# Reading an Antibody Interface on CbiX2, One Question at a Time

The target is CbiX2, a protein from Candidatus Methanoplasma termitum; the sequence shown may be one domain of it. The binder is an antibody Fv, a heavy-chain and a light-chain variable domain.

Target sequence: MVVGHGSRLPYNKETVTFQADQLTKMGYENVRCAFNEFDEPTVESVFNEMISQDVDEIIVLPLFISLGAHLKNDIPKKIRLADWISEDSLVHDGRSITVRYAAPIGSDPRLTDVIAEKIMGRWQA

Starting antibody: VH: QVQLQQSGPELEKPGASVKISCKASGYTFTNYAINWVKQSHGKSLEWIGLIVASKDTTSYNQKFRGKATLTVDKSSSTAYMDLLSLTSEDSAVYFCARRRSITRGLYYWGSGTPVTVSS VL: DIELTQSPAIMSASPGEKVTMTCSASSSVFAVHWYQQKSGTSPKRWIYDTSKLDSGVPGRFSGSGSGNSYSLTISSVEAEDDATYYCQQNLGLPWTFGSGTKVEIK

Here is the predicted structure of the unmutated complex.
Amino acid sequence: MVVGHGSRLPYNKETVTFQADQLTKMGYENVRCAFNEFDEPTVESVFNEMISQDVDEIIVLPLFISLGAHLKNDIPKKIRLADWISEDSLVHDGRSITVRYAAPIGSDPRLTDVIAEKIMGRWQA
Amino acid sequence: QVQLQQSGPELEKPGASVKISCKASGYTFTNYAINWVKQSHGKSLEWIGLIVASKDTTSYNQKFRGKATLTVDKSSSTAYMDLLSLTSEDSAVYFCARRRSITRGLYYWGSGTPVTVSS
Amino acid sequence: DIELTQSPAIMSASPGEKVTMTCSASSSVFAVHWYQQKSGTSPKRWIYDTSKLDSGVPGRFSGSGSGNSYSLTISSVEAEDDATYYCQQNLGLPWTFGSGTKVEIK
Repeated sequence: MVVGHGSRLPYNKETVTFQADQLTKMGYENVRCAFNEFDEPTVESVFNEMISQDVDEIIVLPLFISLGAHLKNDIPKKIRLADWISEDSLVHDGRSITVRYAAPIGSDPRLTDVIAEKIMGRWQA
Repeated sequence: QVQLQQSGPELEKPGASVKISCKASGYTFTNYAINWVKQSHGKSLEWIGLIVASKDTTSYNQKFRGKATLTVDKSSSTAYMDLLSLTSEDSAVYFCARRRSITRGLYYWGSGTPVTVSS
Repeated sequence: DIELTQSPAIMSASPGEKVTMTCSASSSVFAVHWYQQKSGTSPKRWIYDTSKLDSGVPGRFSGSGSGNSYSLTISSVEAEDDATYYCQQNLGLPWTFGSGTKVEIK
């Protein structure tokens, strides 16, 4: 599950959808998009659908640059985590499902390369 | 109970082709990719590629592009690998395998299909 | 491609000895997984996420490491540990395996 913040405008959904499609092309299974606010499908609705499927693990990937209140407080509750933790398990219909919660992008040097390309001439169209 | 049942041993001549099957059971076939792994005698394990059953999306190790072709039949829950233009270098045991966790390697393995290419 | 180099390629040990094998990555990875393979059988996932033992794996096995360097240790080997052990990375495509460490128990 790739999670965007959400927006009333389509641009956040477009960005999240692009990354989900790229992950699918890399061979990741059942890649879903979800939004914390303002857009559908919601984090809760996608998570509940995924736990009702025959799966052993759900990875929740926030497409966020930095940590914040949404990642620490809001999203954990929606994915049945008691707190800002990276992993826990739940039982659904007698099956154990592992829930893993990734950190935001943060301070990754590869992001610096993307930003530097903007300096070099990737301006607004 | 998850099981991957592979087709039996193959003996082929150089230049031939072979199609190896991997029948999945005990889970929803479209929820997981099928990975293929080569093990030559005296050599390590080599990841060939995978196919995402729900979308027929493939990802190949560059070394095996043009050698291996991965397909699925959703109606029979079976994955296939075609090996083309066989040489003695293709003599190996070929495994199908499935992840249990997305980032925790391959947990469910088929029994392997030996392929022998003899002159 | 991320190359995984295992050392030693082959080792012998007597029952009760401690053995350690290494897995070195050509680029930093976040974790490795270890497989046990006995002759004529399929690989079996043994240790995942560097240090977590799969169900049924004896407590004498342990895994450790970070970045480029990982290890598998058997604190007191037993005859049933006679096998080849492979490490694997899942960070970058293609997924790659180490060359293997064959453990022979005398």

Residues are numbered sequentially along each chain shown. Structures and outcomes alike are computed: a model's score for the interface stands behind every verdict here, and nothing is measured in a laboratory.

The modelled site is rich in acid. Target residues D21, E29, D54, D56, E57 and E87 supply negative charge, with K25, R95 and R100 among them. A loop from G27 to V31 offers backbone and the ring of Y28. In the starting antibody, heavy-chain R98, R99 and R104 form salt bridges with target D56, E29 and E87, while heavy-chain L50 and I102 and light-chain L93 provide greasy contact.

## The rim: CDR-H2 and CDR-L3

Would heavy-chain T57→Q, made together with light-chain L93→V, help or hurt the interaction with the target? Hurt, and badly, by prediction. In the parent sequence, heavy-chain T57 packs against target K25 and light-chain L93 against target M26. With both substitutions the model finds no settled arrangement. Q is longer than T and may crowd this edge, but the pair can't be separated. The parent sequence stays.

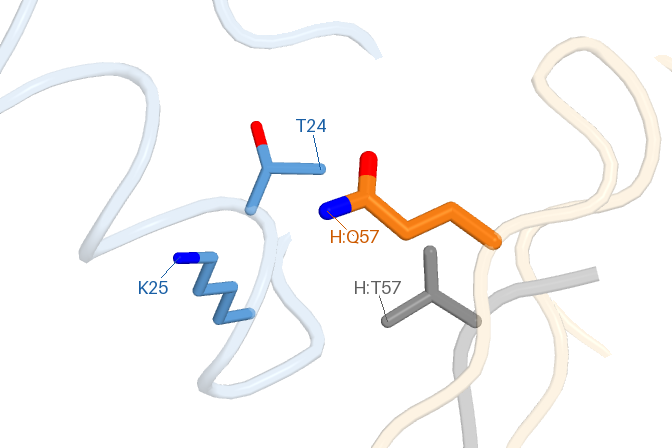
Heavy-chain T57→Q, with target residues T24 and K25; the old side chain is gray, the new one orange and the target blue. Dashes in these pictures mark polar contacts in a single prediction; the text goes by what most predictions agree on, which may be fewer bonds.

Is the interaction likely to be reinforced by heavy-chain T28→Q with heavy-chain L50→H? No, it is likely to be severely undermined, the model suggests. T28, in CDR-H1, bonds to target D54 through its backbone; L50, in CDR-H2, rests on target G27. The new pair yields no dependable pose. H is more polar than L, so it may be a poorer greasy partner for G27. Neither substitution is kept.

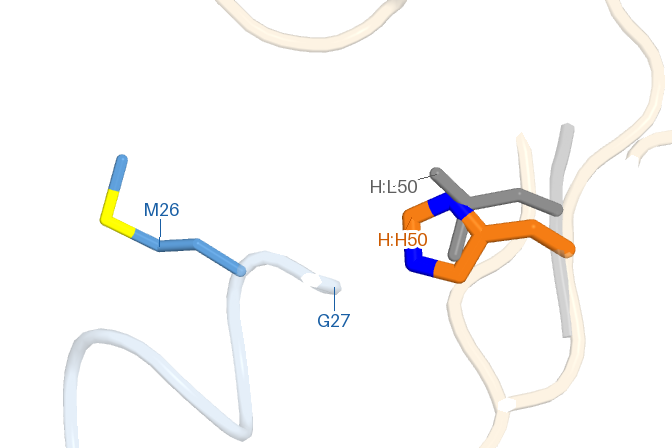
Heavy-chain L50→H, with target residues M26 and G27.

Is complex formation favoured or disfavoured by heavy-chain T57→Y plus heavy-chain S59→W? Strongly disfavoured, according to the prediction. T57 sits on target K25, and its CDR-H2 neighbour S59 only grazes target K25 and M26. Two large aromatic rings replace two small side chains, and the modelled complex loses its definition. Sheer bulk is a plausible reason. The parent sequence is unchanged.

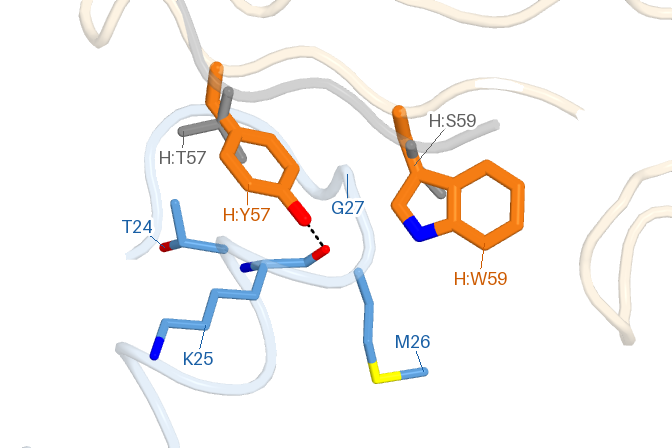
Heavy-chain T57→Y and S59→W, with target residues T24, K25, M26 and G27.

## The acidic centre: CDR-H1 and CDR-H3

What does heavy-chain Y32→H, combined with heavy-chain R99→E, do to the strength of the complex? It weakens it greatly, in the model's estimate. Y32 hydrogen-bonds to target D56, and R99 forms a salt bridge with target E29 while also bonding to the backbone of G27. No reliable pose survives. E99 would set negative charge near negative E29, which probably repels. Both substitutions are dropped.

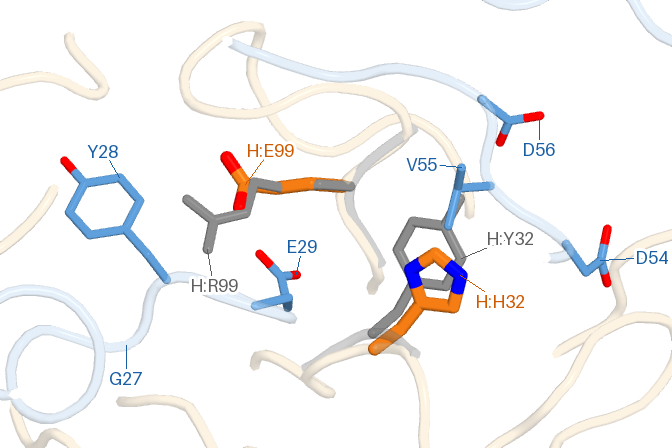
Heavy-chain Y32→H and R99→E, laid onto the earlier design's pose, with target residues G27, Y28, E29, D54, V55 and D56.

Does heavy-chain Y32→H, this time with heavy-chain I102→V, reduce binding to the target? No, it is predicted to increase it. H32 gives up the bonds to target D56 and merely skirts D54 and V55, while V102 keeps I102's contacts with target Y28, E57 and I59. The antibody also shifts: heavy-chain K55 gains a salt bridge with target D21, V52 and T57 reach T24, and R98 loses its salt bridge with D56. The new K55 pairing of opposite charges may help pay for the losses, though neither substitution can claim the gain alone. H32 and V102 both enter the parent sequence.

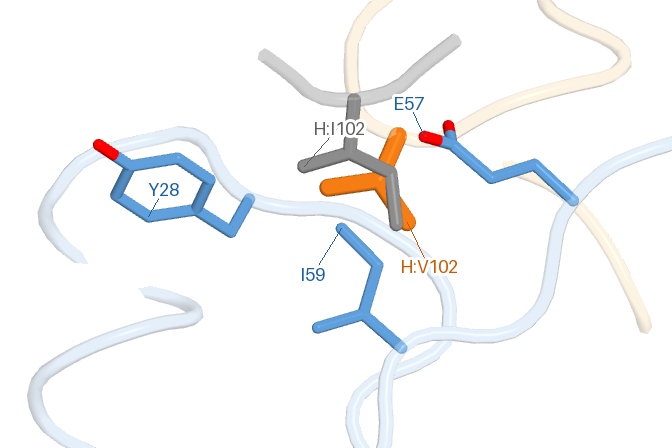
Heavy-chain I102→V, with target residues Y28, E57 and I59.

Would heavy-chain T103→I and heavy-chain Y108→D together help or hurt? Hurt, by a wide predicted margin. In the shifted pose, T103 packs on target E57 and hydrogen-bonds to E57 and R100, while Y108 bonds to target D54. Afterwards the model cannot place the interface with confidence. D108 would bring a negative charge towards negative D54, a likely penalty, though I103 may contribute too. Neither is carried forward.

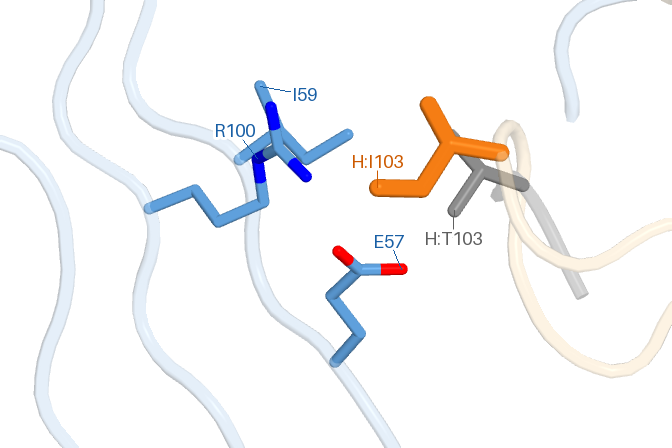
Heavy-chain T103→I, with target residues E57, I59 and R100.

## Small side chains in CDR-H2

Is the interaction likely to be reinforced by heavy-chain A33→S with heavy-chain T57→V? No, it is likely left as it is, on the model's reckoning. S33 still packs on target E29 as A33 does, and V57 still touches target T24 and K25. V is close to T in size, which fits the unchanged contacts. With no gain to bank, A33 and T57 remain in the parent sequence.

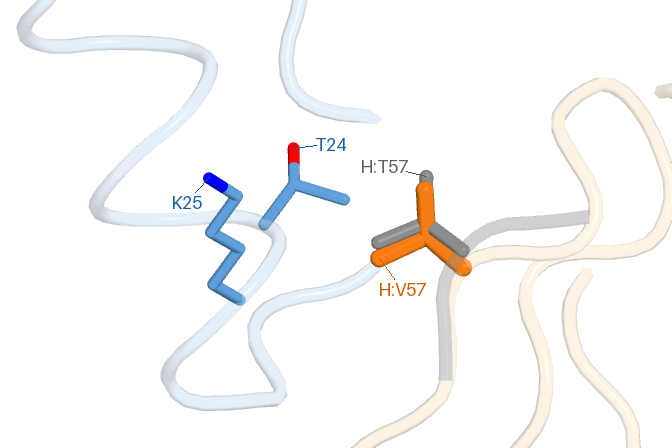
Heavy-chain T57→V, with target residues T24 and K25.

Is complex formation favoured or disfavoured by the same heavy-chain T57→V when heavy-chain S59→L comes with it? Heavily disfavoured, the computation says. S59 now hydrogen-bonds to the backbone of target K25 and M26, and L has no polar group on its side chain to do so. The pose dissolves. Since V57 looks harmless beside S33, suspicion falls on L59, without proof. The parent sequence holds.

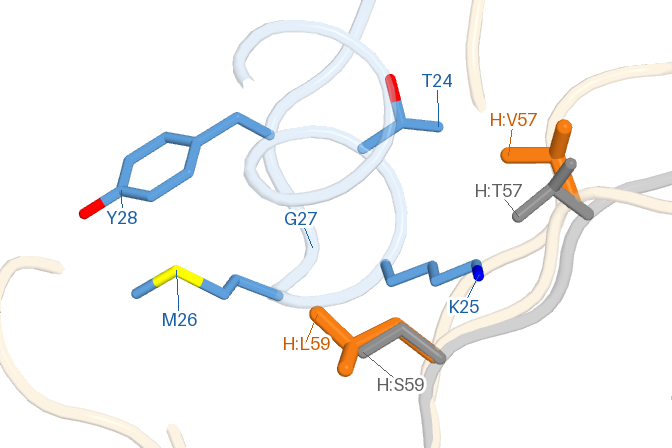
Heavy-chain T57→V and S59→L, laid onto the earlier design's pose, with target residues T24, K25, M26, G27 and Y28.

What do heavy-chain V102→L and heavy-chain R104→H do to the strength of the complex? They weaken it drastically, as modelled. V102 packs on target Y28 and I59. R104 holds target D56 by a salt bridge, hydrogen-bonds to T98, and tolerates the like charge of R100 nearby. The pair leaves no trustworthy pose. H is shorter than R and less reliably charged, so it is probably a weaker partner for D56. Both are set aside.

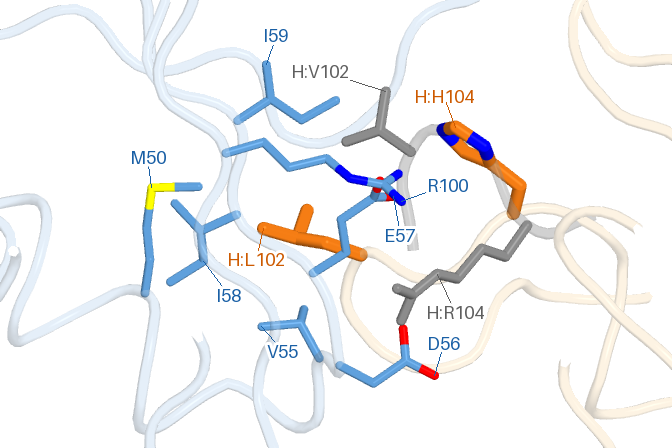
Heavy-chain R104→H and V102→L, laid onto the earlier design's pose, with target residues M50, V55, D56, E57, I58, I59 and R100.

Does heavy-chain A53→I, paired with heavy-chain T57→V, reduce binding? No, binding is expected to improve. Position 53 has no lasting contact with the target before or after, and V57 keeps T57's hold on target T24 and K25. The gains appear next door in CDR-H2: V52 packs on target E29, and K55 hydrogen-bonds to T24 and to the backbone of V31. How I53 might bring this about, the contacts don't show. I53 and V57 join the parent sequence.

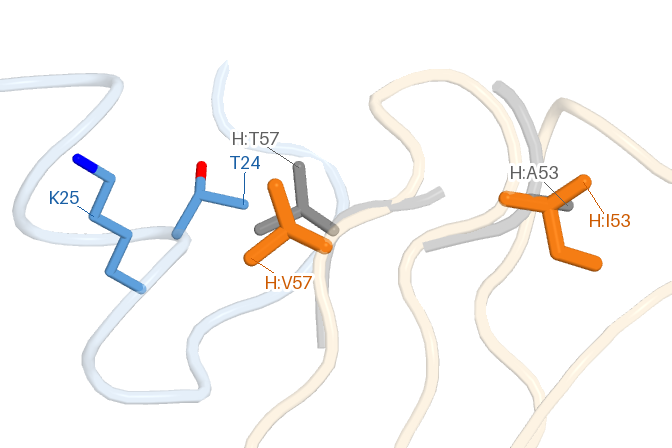
Heavy-chain T57→V and A53→I, with target residues T24 and K25.

## The arginines and their neighbours

Would heavy-chain S101→V with heavy-chain R104→G help or hurt? Hurt, and severely, the model predicts. S101 packs on target E57, but V101 hardly meets it. G104 touches nothing, where R104 held target D56 and T98. The pose moves, and heavy-chain R98 loses its salt bridge with target D54. G has no side chain to carry R's charge, a probable part of the cost. The parent sequence stands.

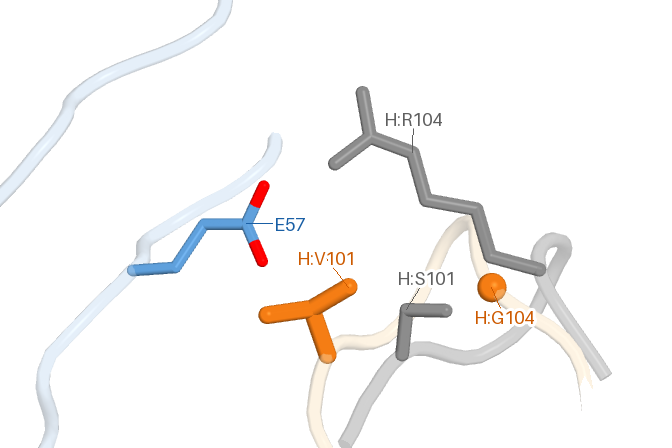
Heavy-chain R104→G and S101→V, the old binder laid onto the new pose, with target residue E57.

Is the interaction likely to be reinforced by heavy-chain N35→I and heavy-chain R100→Y? No, likely undermined, and by a large amount. N35 hydrogen-bonds to target E29; R100 forms a salt bridge with target D54 and a backbone-to-backbone bond with D56, despite R95 close by. The substituted pair has no clear pose. Y lacks the positive charge that pairs with D54, which may explain part of the predicted loss. Neither change is retained.

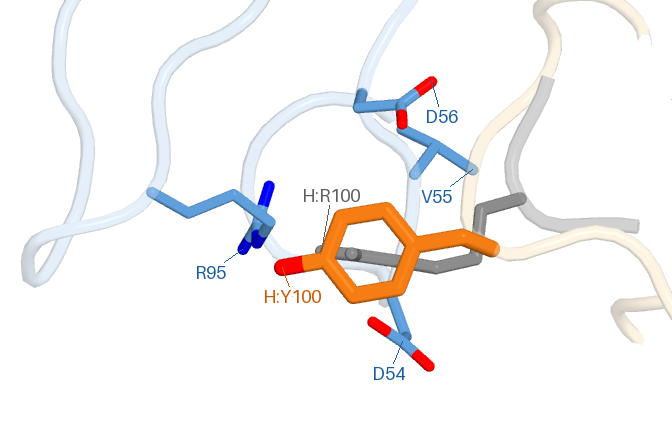
Heavy-chain R100→Y, laid onto the earlier design's pose, with target residues D54, V55, D56 and R95.

Is complex formation favoured or disfavoured by heavy-chain S59→G alongside heavy-chain R99→K? Disfavoured, by prediction, though less drastically than in the previous round. G59 loses S59's hydrogen bond to the backbone of target M26, as expected for a residue with no side chain. K99 still packs on target E29, but the model no longer shows R99's salt bridge. Either loss could matter. S59 and R99 stay.

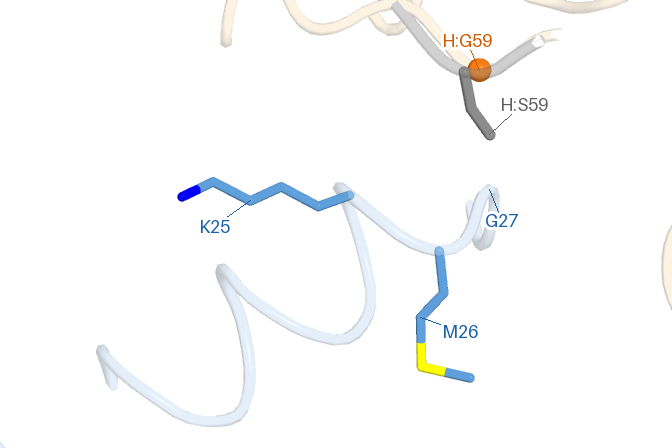
Heavy-chain S59→G, with target residues K25, M26 and G27.

What do heavy-chain L50→Y and heavy-chain R99→Y do to the strength of the complex? They are predicted to weaken it very substantially. L50 packs on target G27, and R99 both packs on and forms a salt bridge with target E29. With two tyrosines, no convincing pose emerges. Y99 is neutral, so it cannot replace R's charge pairing with E29, though Y50 may be at fault as well. The parent sequence is kept.

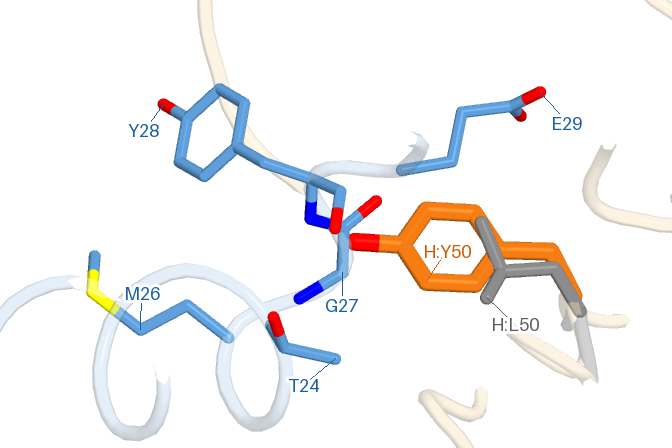
Heavy-chain L50→Y, laid onto the earlier design's pose, with target residues T24, M26, G27, Y28 and E29.

## The light-chain edge

Does light-chain A31→N, in CDR-L1, together with light-chain L93→P, in CDR-L3, reduce binding to the target? No, it is predicted to increase it. Position 31 has no stable target contact either way, and P93 keeps L93's packing on target M26 and Y28. Elsewhere, heavy-chain R100 gains a salt bridge with target D56, and the backbone of light-chain L91 bonds to Y28. The added charge pairing may help, but the contacts don't say which substitution prompts it. N31 and P93 are carried forward.

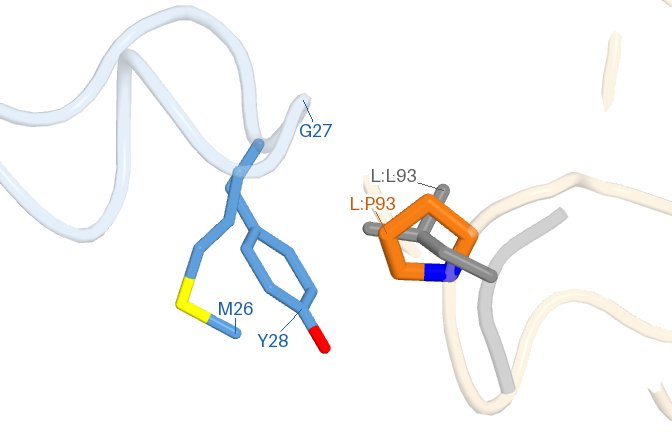
Light-chain L93→P, with target residues M26, G27 and Y28.

## The best design

The last parent sequence is the overall best. It carries heavy-chain Y32→H, A53→I, T57→V and I102→V, and light-chain A31→N and L93→P. Its predicted binding is far stronger than the starting antibody's, with moderate confidence in the modelled interface.

Final antibody: VH: QVQLQQSGPELEKPGASVKISCKASGYTFTNHAINWVKQSHGKSLEWIGLIVISKDVTSYNQKFRGKATLTVDKSSSTAYMDLLSLTSEDSAVYFCARRRSVTRGLYYWGSGTPVTVSS VL: DIELTQSPAIMSASPGEKVTMTCSASSSVFNVHWYQQKSGTSPKRWIYDTSKLDSGVPGRFSGSGSGNSYSLTISSVEAEDDATYYCQQNLGPPWTFGSGTKVEIK

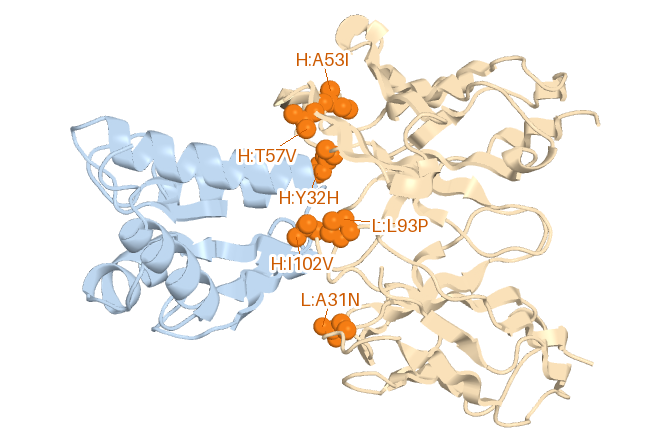
The whole final complex, target pale blue and binder pale orange, with side chains that differ from the start as orange spheres.

## What this target wants from a binder

The predictions favor positive charge from CDR-H3 against the target's acids. Heavy-chain R99 faces E29, and E, K and Y there all accompany losses. R104 faces D56, and H and G both fail. R100 faces D54 and D56, where Y fails. Each of these comes with a second substitution, so the case is strong rather than closed. Heavy-chain K55, never varied, adds a salt bridge with D21.

Along CDR-H2, small or modest side chains fare best. At heavy-chain 57, T and V are tolerated, while Q and Y appear only in failing pairs. At 59, S looks valuable for its bond to target backbone: W, L and G all coincide with losses. At 50, L suits G27 better than H or Y appears to.

Heavy-chain V102 and light-chain P93 offer compact greasy contact near Y28, and both sit in improved pairs. Heavy-chain I53 and light-chain N31 do too, without contacts to explain them. What the predictions advise against is negative charge facing the acids, neutral stand-ins for the arginines, and bulk along the CDR-H2 rim.